Target, holo-[acyl-carrier-protein] synthase from an unclassified member of Candidatus Bipolaricaulota (possibly one domain of it): MGHYKGGKAADCPLSRIGVDLVEVKRIHELLERYGDRFLQRFFSPAEVSYALAVPSPLREERLAARFAAKEAFIKALGKTVPLREVQVLKGERGAPSLEFRGKRYPVSLSHTRDLAVAVVLIPPGRSA
Starting binder, a 63-residue minibinder: MSELSRAMRVIGNPDDPEGFRIFLRVLDDYLDDPDGDSEAAYANFVRRAARATEEYLARKRRQ

Structure prediction before any mutation:
Amino acid sequence: MGHYKGGKAADCPLSRIGVDLVEVKRIHELLERYGDRFLQRFFSPAEVSYALAVPSPLREERLAARFAAKEAFIKALGKTVPLREVQVLKGERGAPSLEFRGKRYPVSLSHTRDLAVAVVLIPPGRSA
Amino acid sequence: MSELSRAMRVIGNPDDPEGFRIFLRVLDDYLDDPDGDSEAAYANFVRRAARATEEYLARKRRQ
């Protein structure tokens, strides 16, 4: 159980859940139209390398999943930060992890050819 | 849904050319911004996308 320290003036829990959905087709259209300008502005170099390691359409699926995760994190965080500062990294055995300003956060990703979904959790007592 | 995700869903739809043209204009300005990597530039981009979305929806409501 997350121990809620009762008796403090700020006793509300800080856990947040963010969910976001991104259509792979929209990522494909932006990548096709803007190329590297789109990639460099919204993704970290590591994420770009990961996406470009495969051909389309897997490339766009990878990008869409990362985009959804970044957006889910921003919703859970409750403030706007540049998407490229939020990194979704591939951990051991392929499990994703989300990193922002030196801290890691739980993330779950799923996608079809058409749609990526991400869920991000910011546990109680953590802030970014 | 974040403001950017909402903008992408509402006006970032290529099957709606009027909305898509609006979205691309906002995005293109952000992509051309030499300070676009800054928090301030990104926040401004998101604000403009959200405003354009609401203006578009208001216009469609009157049609």

Enzymes of this family attach the phosphopantetheine arm that acyl carrier proteins need to do their work. Every structure and every outcome below was computed, so nothing here should be taken as a laboratory result.

The site on the target combines greasy and charged surface. Its helices supply Leu30, Tyr34, Phe42 and Phe67, surrounded by the basic residues Arg26, Arg33, Arg37, Arg41 and Lys75. Acidic Asp20, Glu29 and Glu71 lie among them, and a loop runs from Gly78 to Pro82.

The starting binder was modelled with three helices. Helix 1 lay near the target's Arg26, Phe67 and Glu71. Helix 2 set Leu24, Leu27, Tyr30 and Leu31 against the target's Leu30, Tyr34, Arg41 and Phe42, with Asp28 and Asp32 pairing with Arg37. Helix 3 placed Tyr42 and Val46 on the 80s loop and Phe45 on Phe42.

Each round changed one or two residues of the current lead, and a variant became the new lead only if it ranked higher.

## Round 1: P14A + A43E

P14A fell in the loop after helix 1, and A43E in helix 3. The double mutant was a poorer predicted binder, so the starting design remained the current lead. Pro14 had packed on the target's Glu29, while Ala43 had only grazed Thr80. With both mutations in place, the model no longer settled on a reliable placement. Alanine is smaller than proline and may have covered Glu29 less well, but the pair cannot be separated here.

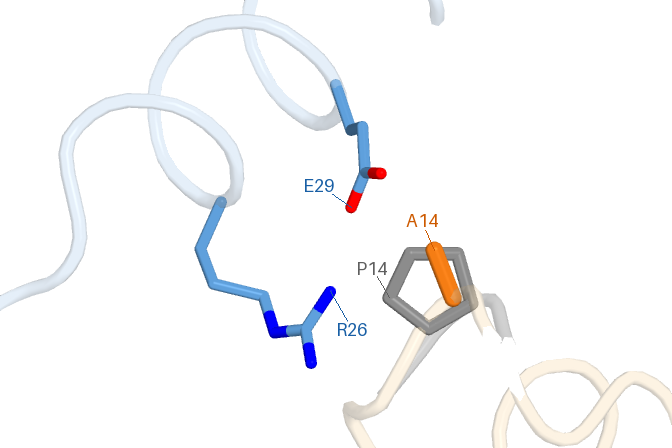
P14A in close-up, with the old side chain in gray, the new one in orange, and the target's Arg26 and Glu29 in blue. Only one of the repeated predictions is pictured each time, with dashes for its possible hydrogen bonds; only those that persist from model to model count as bonds in the text.

## Round 2: E3R + M8L

E3R reversed a charge in the binder's first loop, and M8L swapped one oily side chain for another in helix 1. Together they were superior by the score and became the new lead. Leu8 kept everything Met8 had: its backbone hydrogen bond to the target's Arg26 and its packing on Arg26 and Phe67. Neither Glu3 nor Arg3 held a steady contact with the target. The contacts therefore do not explain the gain.

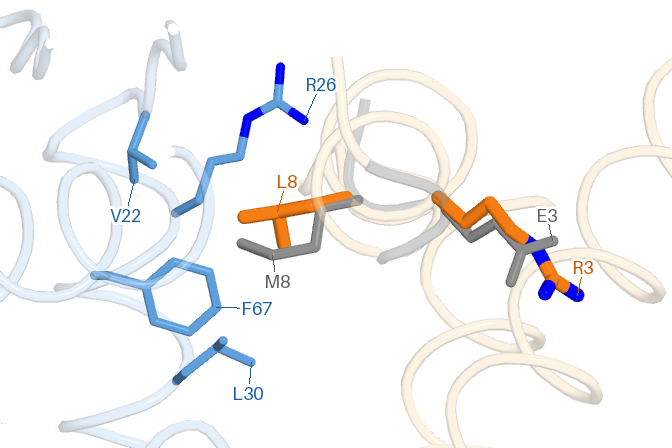
M8L and E3R, shown with the target's Val22, Arg26, Leu30 and Phe67.

## Round 3: M1Y + L8N

M1Y put an aromatic ring at the start of the chain, and L8N put a polar side chain in helix 1. The score hardly moved, and the current lead was kept. Asn8 held the backbone hydrogen bond to the target's Arg26 but lost leucine's packing on Arg26 and Phe67. Residue 1 touched the target only lightly before and after. Pro14 newly packed on Arg26, which may have offset part of the lost oily contact.

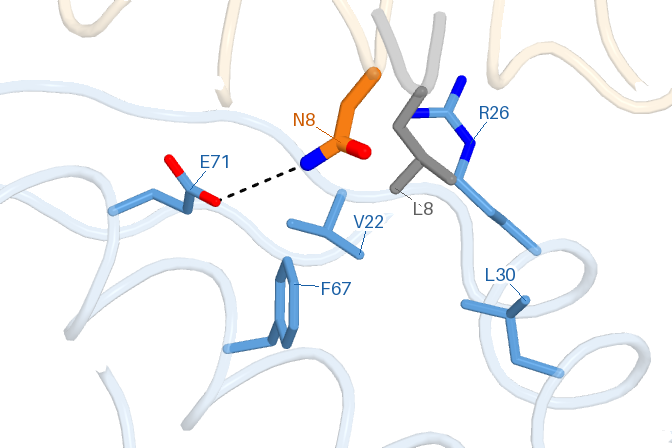
L8N beside the target's Val22, Arg26, Leu30, Phe67 and Glu71.

## Round 4: R9F + L24F

Both mutations brought in phenylalanine, R9F in helix 1 and L24F in helix 2. The modelled interface deteriorated, and the lead did not change. Arg9 had made a backbone hydrogen bond to the target's Arg26. Leu24 had packed on Arg33 and Tyr34, with a backbone hydrogen bond to Tyr34. The variant was given no dependable pose. One possible reason is that the bulkier ring at position 24 fitted less well than leucine, though the loss of charge at position 9 could matter just as much.

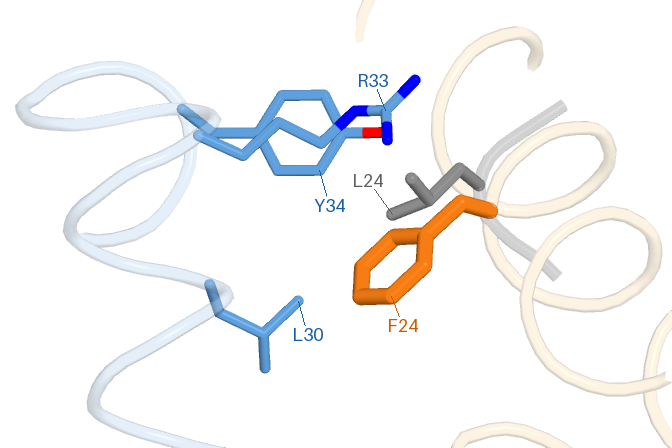
L24F with the target's Leu30, Arg33 and Tyr34.

## Round 5: G12P

This single mutation replaced the glycine near the end of helix 1 with proline. It was predicted to be damaging, so Gly12 stayed. The glycine's backbone hydrogen bond to the target's Arg26 vanished, as did Leu8's. Ser2 and Leu4 also lost their contacts with Glu71. Arg9 gained a salt bridge with Asp20, but it also came close to Lys75, which carries the same charge. Proline is rigid and often disturbs helices, which could explain why the losses spread so far.

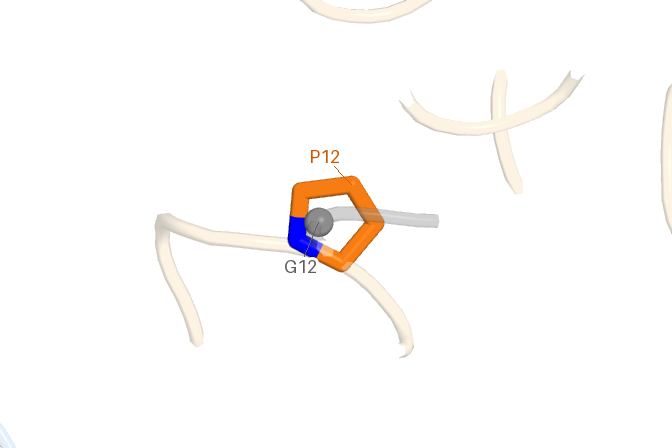
G12P, with the old binder laid onto the new pose and no target residue close enough to be drawn.

## Round 6: R6Y

R6Y exchanged a charged side chain in helix 1 for an aromatic one. The variant was a far better predicted binder and became the current lead. Neither Arg6 nor Tyr6 held a steady contact with the target. Elsewhere, the side chain of Arg9 gained a hydrogen bond to the backbone of the target's Leu21, while Leu4 lost its packing on Glu71. These modest shifts do not account for so large a gain, and any benefit within the binder itself would be a guess.

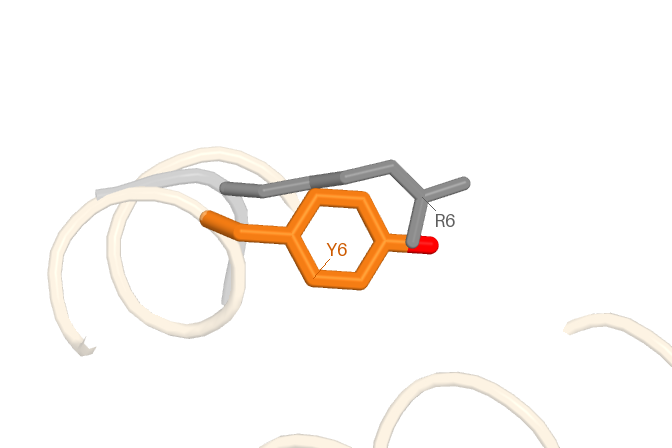
R6Y in helix 1, where no target residue is close enough to be drawn.

## Round 7: Y30F + F45V

Y30F removed a hydroxyl group from helix 2, and F45V shortened a side chain in helix 3. The pair was predicted to diminish binding severely, and the lead stood. Tyr30 had packed on the target's Arg41 and Phe42, with a backbone hydrogen bond to Arg41. Phe45 had also packed on Phe42. No trustworthy arrangement of the variant emerged. Valine is smaller and has no ring, so it may have left Phe42 less covered, but Y30F could share the blame.

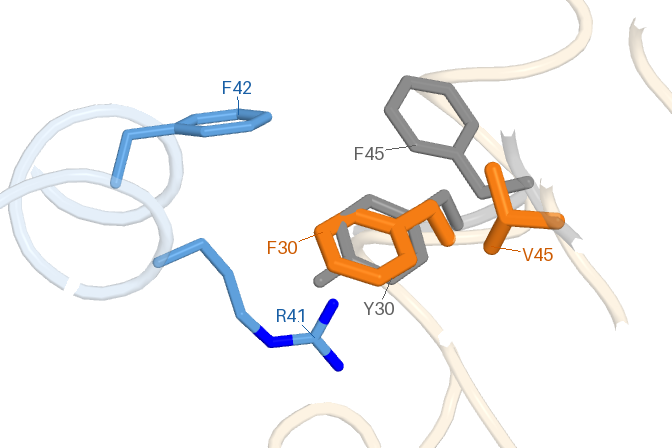
Y30F and F45V around the target's Arg41 and Phe42.

## Round 8: R9N + N13H

R9N took the charge off a helix 1 side chain, and N13H altered the loop that follows. The result was far inferior by the score, and both original residues were retained. In the lead, Arg9 formed a salt bridge with the target's Asp20, a side-chain hydrogen bond to the backbone of Leu21, and a backbone hydrogen bond to Arg26. Asn9 only brushed Leu21. His13 lost Asn13's packing on Arg26. Asparagine is uncharged and cannot form a salt bridge with Asp20, which probably contributed.

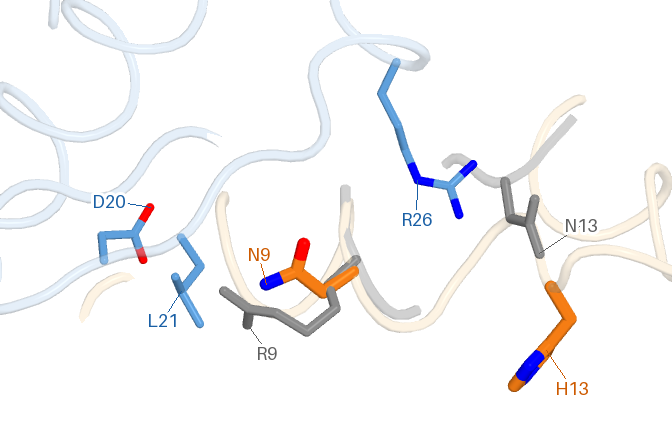
R9N and N13H near the target's Asp20, Leu21 and Arg26.

## Round 9: P14A

P14A was now tested alone, on the newer lead. It was predicted to be strongly damaging, and Pro14 stayed. The proline's packing on the target's Glu29 gave way to faint contact with Lys25 and Arg26. Asn13 lost its packing on Arg26, and Asp15 lost a salt bridge with Lys25. Leu8's new packing on Leu30 did not make up for this. The smaller alanine seems a poor substitute here, which makes P14A a plausible contributor to the loss in round 1. A43E remains unjudged.

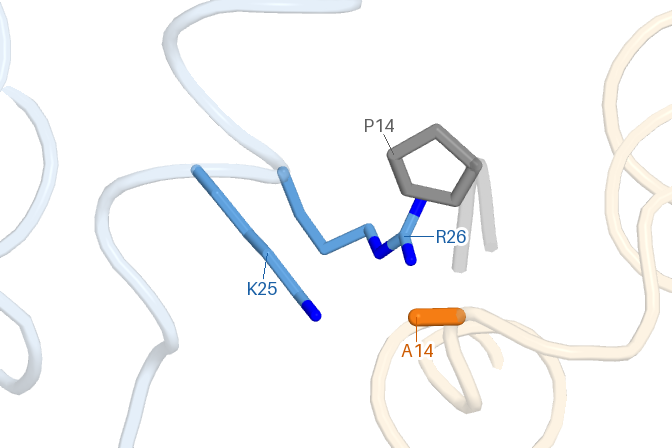
P14A, with the old binder laid onto the new pose, beside the target's Lys25 and Arg26.

## Round 10: N13S + L27M

N13S shortened a polar side chain in the loop after helix 1, and L27M changed an oily one in helix 2. The modelled interface improved, and the double mutant became the current lead. Met27 kept leucine's packing on the target's Tyr34 and Phe42 and added Leu30. Ser13 touched Arg26 and Glu29 only lightly, where Asn13 had packed on Arg26. Methionine's longer, flexible side chain may explain the wider oily contact, although the gain belongs to the pair.

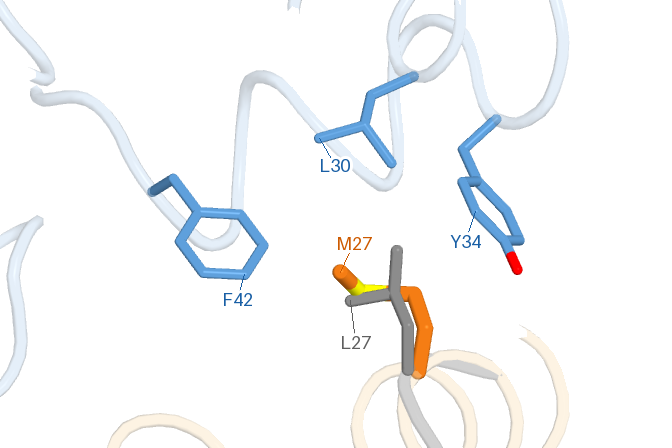
L27M against the target's Leu30, Tyr34 and Phe42.

## Round 11: S13E + M27T

The same two positions changed again, S13E adding a negative charge and M27T a small, partly polar side chain. This was a much poorer predicted binder, and the lead held. Met27's packing on the target's Leu30, Tyr34 and Phe42 could not be traced in the variant, whose placement was too uncertain to read. Threonine offers less oily surface than methionine, a likely handicap in this greasy spot, but the effect of S13E is unknown.

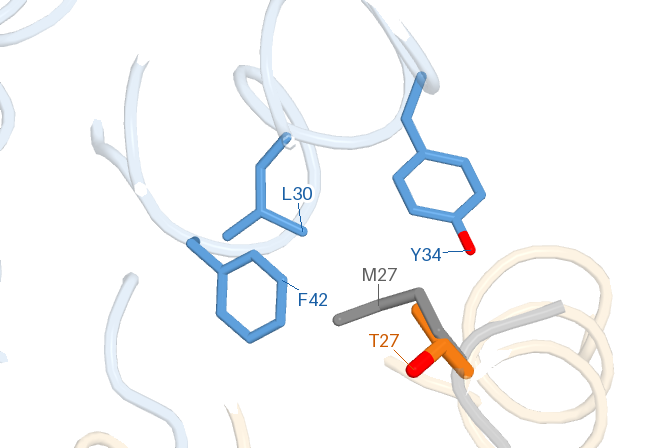
M27T with the target's Leu30, Tyr34 and Phe42.

## Round 12: L4I + Y30E

L4I made a subtle change of shape in helix 1, while Y30E replaced an aromatic ring in helix 2 with a charged side chain. Predicted binding dropped sharply, and neither mutation was kept. Leu4 had packed on the target's Phe42 and Phe67, with a backbone hydrogen bond to Glu71. Tyr30 had covered Arg41 and Phe42. The model could not place the variant with confidence. Glutamate might suit Arg41's charge, but it is a poor partner for Phe42, which may have weighed more.

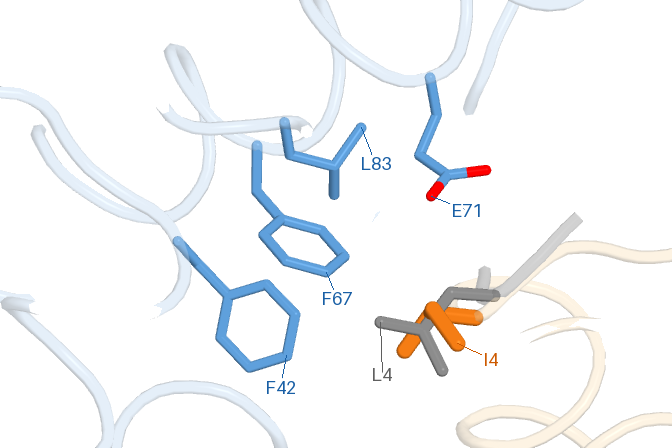
L4I beside the target's Phe42, Phe67, Glu71 and Leu83.

## Round 13: R3K

R3K kept the positive charge in the first loop but changed the group that carries it. By the score the variant was inferior, and Arg3 remained. In this lead, Arg3 formed a salt bridge with the target's Asp20 and packed on Lys75 despite their like charges. Lys3 still packed on Lys75 but lost the salt bridge, and Met1 lost its packing on Ile74 and Gly78. Positive charge alone was apparently not enough, perhaps because arginine's larger charged group suits Asp20 better.

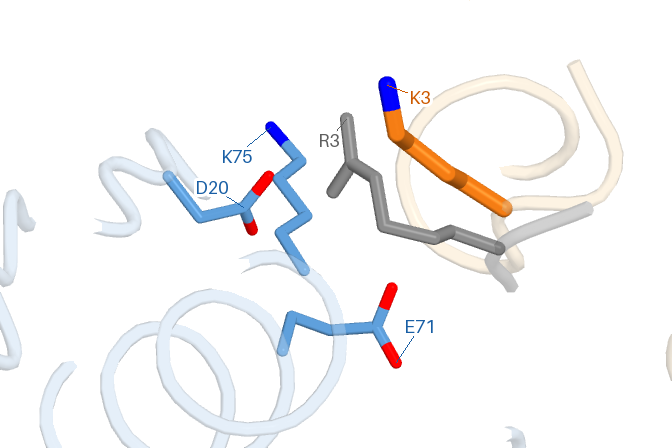
R3K near the target's Asp20, Glu71 and Lys75.

## Round 14: L8F + F23I

L8F enlarged an oily side chain in helix 1, and F23I removed a ring from helix 2. The pair was predicted to be highly damaging, and the lead was unchanged. Leu8 had packed on the target's Arg26, Leu30 and Phe67 and made a backbone hydrogen bond to Arg26. Phe8 kept only Leu30. Contacts from Met1 and Leu4 were lost as well, whereas residue 23 had barely met the target to begin with. The bulkier ring probably fitted less well than leucine.

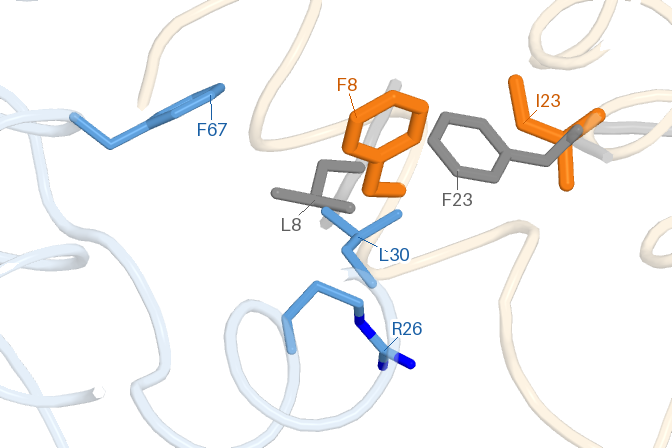
L8F and F23I with the target's Arg26, Leu30 and Phe67.

## Round 15: L8E + L31N

Each mutation put a polar side chain in place of a leucine, L8E in helix 1 and L31N in helix 2. The modelled interface deteriorated badly, and both leucines stayed. Leu31 had packed on the target's Tyr34, Arg37 and Arg41, with a backbone hydrogen bond to Arg41, while Leu8 had covered Arg26, Leu30 and Phe67. The variant had no convincing pose. Losing oily surface in two places is a reasonable explanation, though it does not show which loss mattered more.

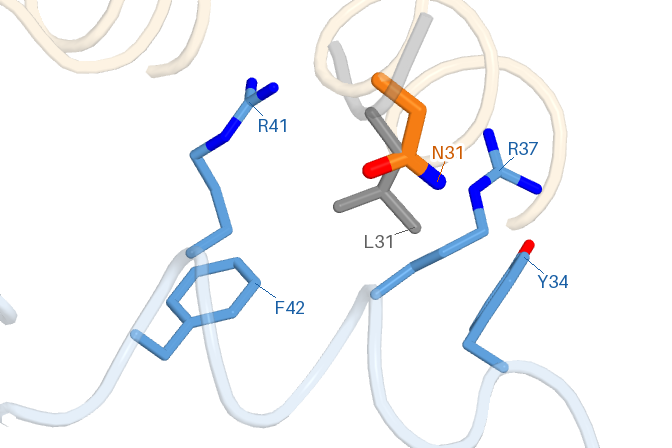
L31N, with the variant laid onto the earlier design's pose, near the target's Tyr34, Arg37, Arg41 and Phe42.

## Round 16: R3K + R9F

R3K returned, this time joined by R9F in helix 1. The double mutant was a far poorer predicted binder, and the lead was kept. Lys3 had no steady contact, and Phe9 merely skimmed the target's Glu23, so both salt bridges with Asp20 were gone. Ser13 gained a hydrogen bond to Arg26, which did not compensate. R3K alone had cost less on the same lead, so R9F probably added harm, as expected when an uncharged ring replaces a charge facing Asp20.

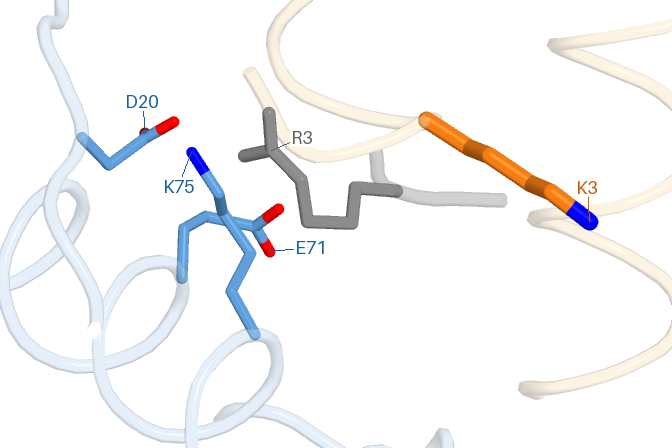
R3K, from the double mutant, beside the target's Asp20, Glu71 and Lys75.

## The resulting design

The best design was the lead from round 10, carrying E3R, R6Y, M8L, N13S and L27M. It ranked far better than the starting binder, with a confident predicted interface.

Final binder: MSRLSYALRVIGSPDDPEGFRIFLRVMDDYLDDPDGDSEAAYANFVRRAARATEEYLARKRRQ

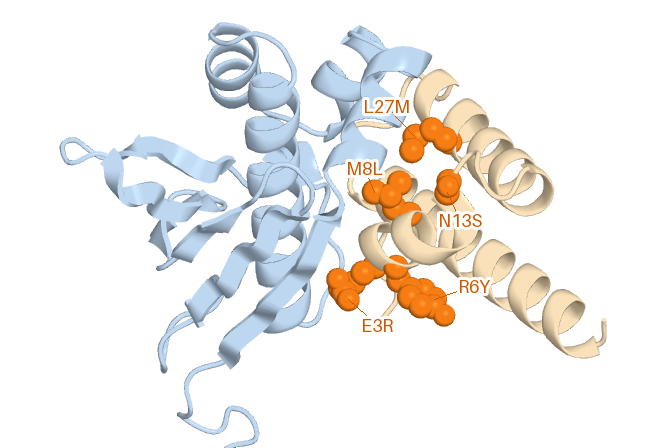
The whole final complex, with the target in pale blue, the binder in pale orange, and the side chains that differ from the start as orange spheres.

## What this target wants from a binder

The predictions favor an oily, well-fitted core. Leu4, Leu8, Leu24, Met27 and Leu31 cover the target's Leu30, Tyr34, Phe42, Phe67 and nearby arginine side chains. Polar or poorly fitting replacements generally ranked lower, but always in pairs, so the individual costs are uncertain. Position 8 also tolerated asparagine in one earlier pair. Tyr30 and Phe45 supply aromatic cover for Phe42, and their replacements, too, failed only in combination.

Near Asp20, the predictions favor arginine at positions 3 and 9. Lysine at position 3 was worse on its own, and both uncharged replacements at position 9 came in losing pairs. Gly12 and Pro14 have the clearest support in the turn after helix 1, since G12P and P14A each did harm alone. Tyr6 helped by itself, for reasons the contacts do not reveal.

Some contacts were never tested. Acidic residues at 32, 37 and 39 face the target's Arg37, Arg41, Arg84 and Arg101, while Tyr42 and Val46 meet its 80s loop. They look sensible to keep, but no round challenged them. The main things to avoid are a proline at position 12, a trimmed side chain at position 14, and the loss of positive charge facing Asp20.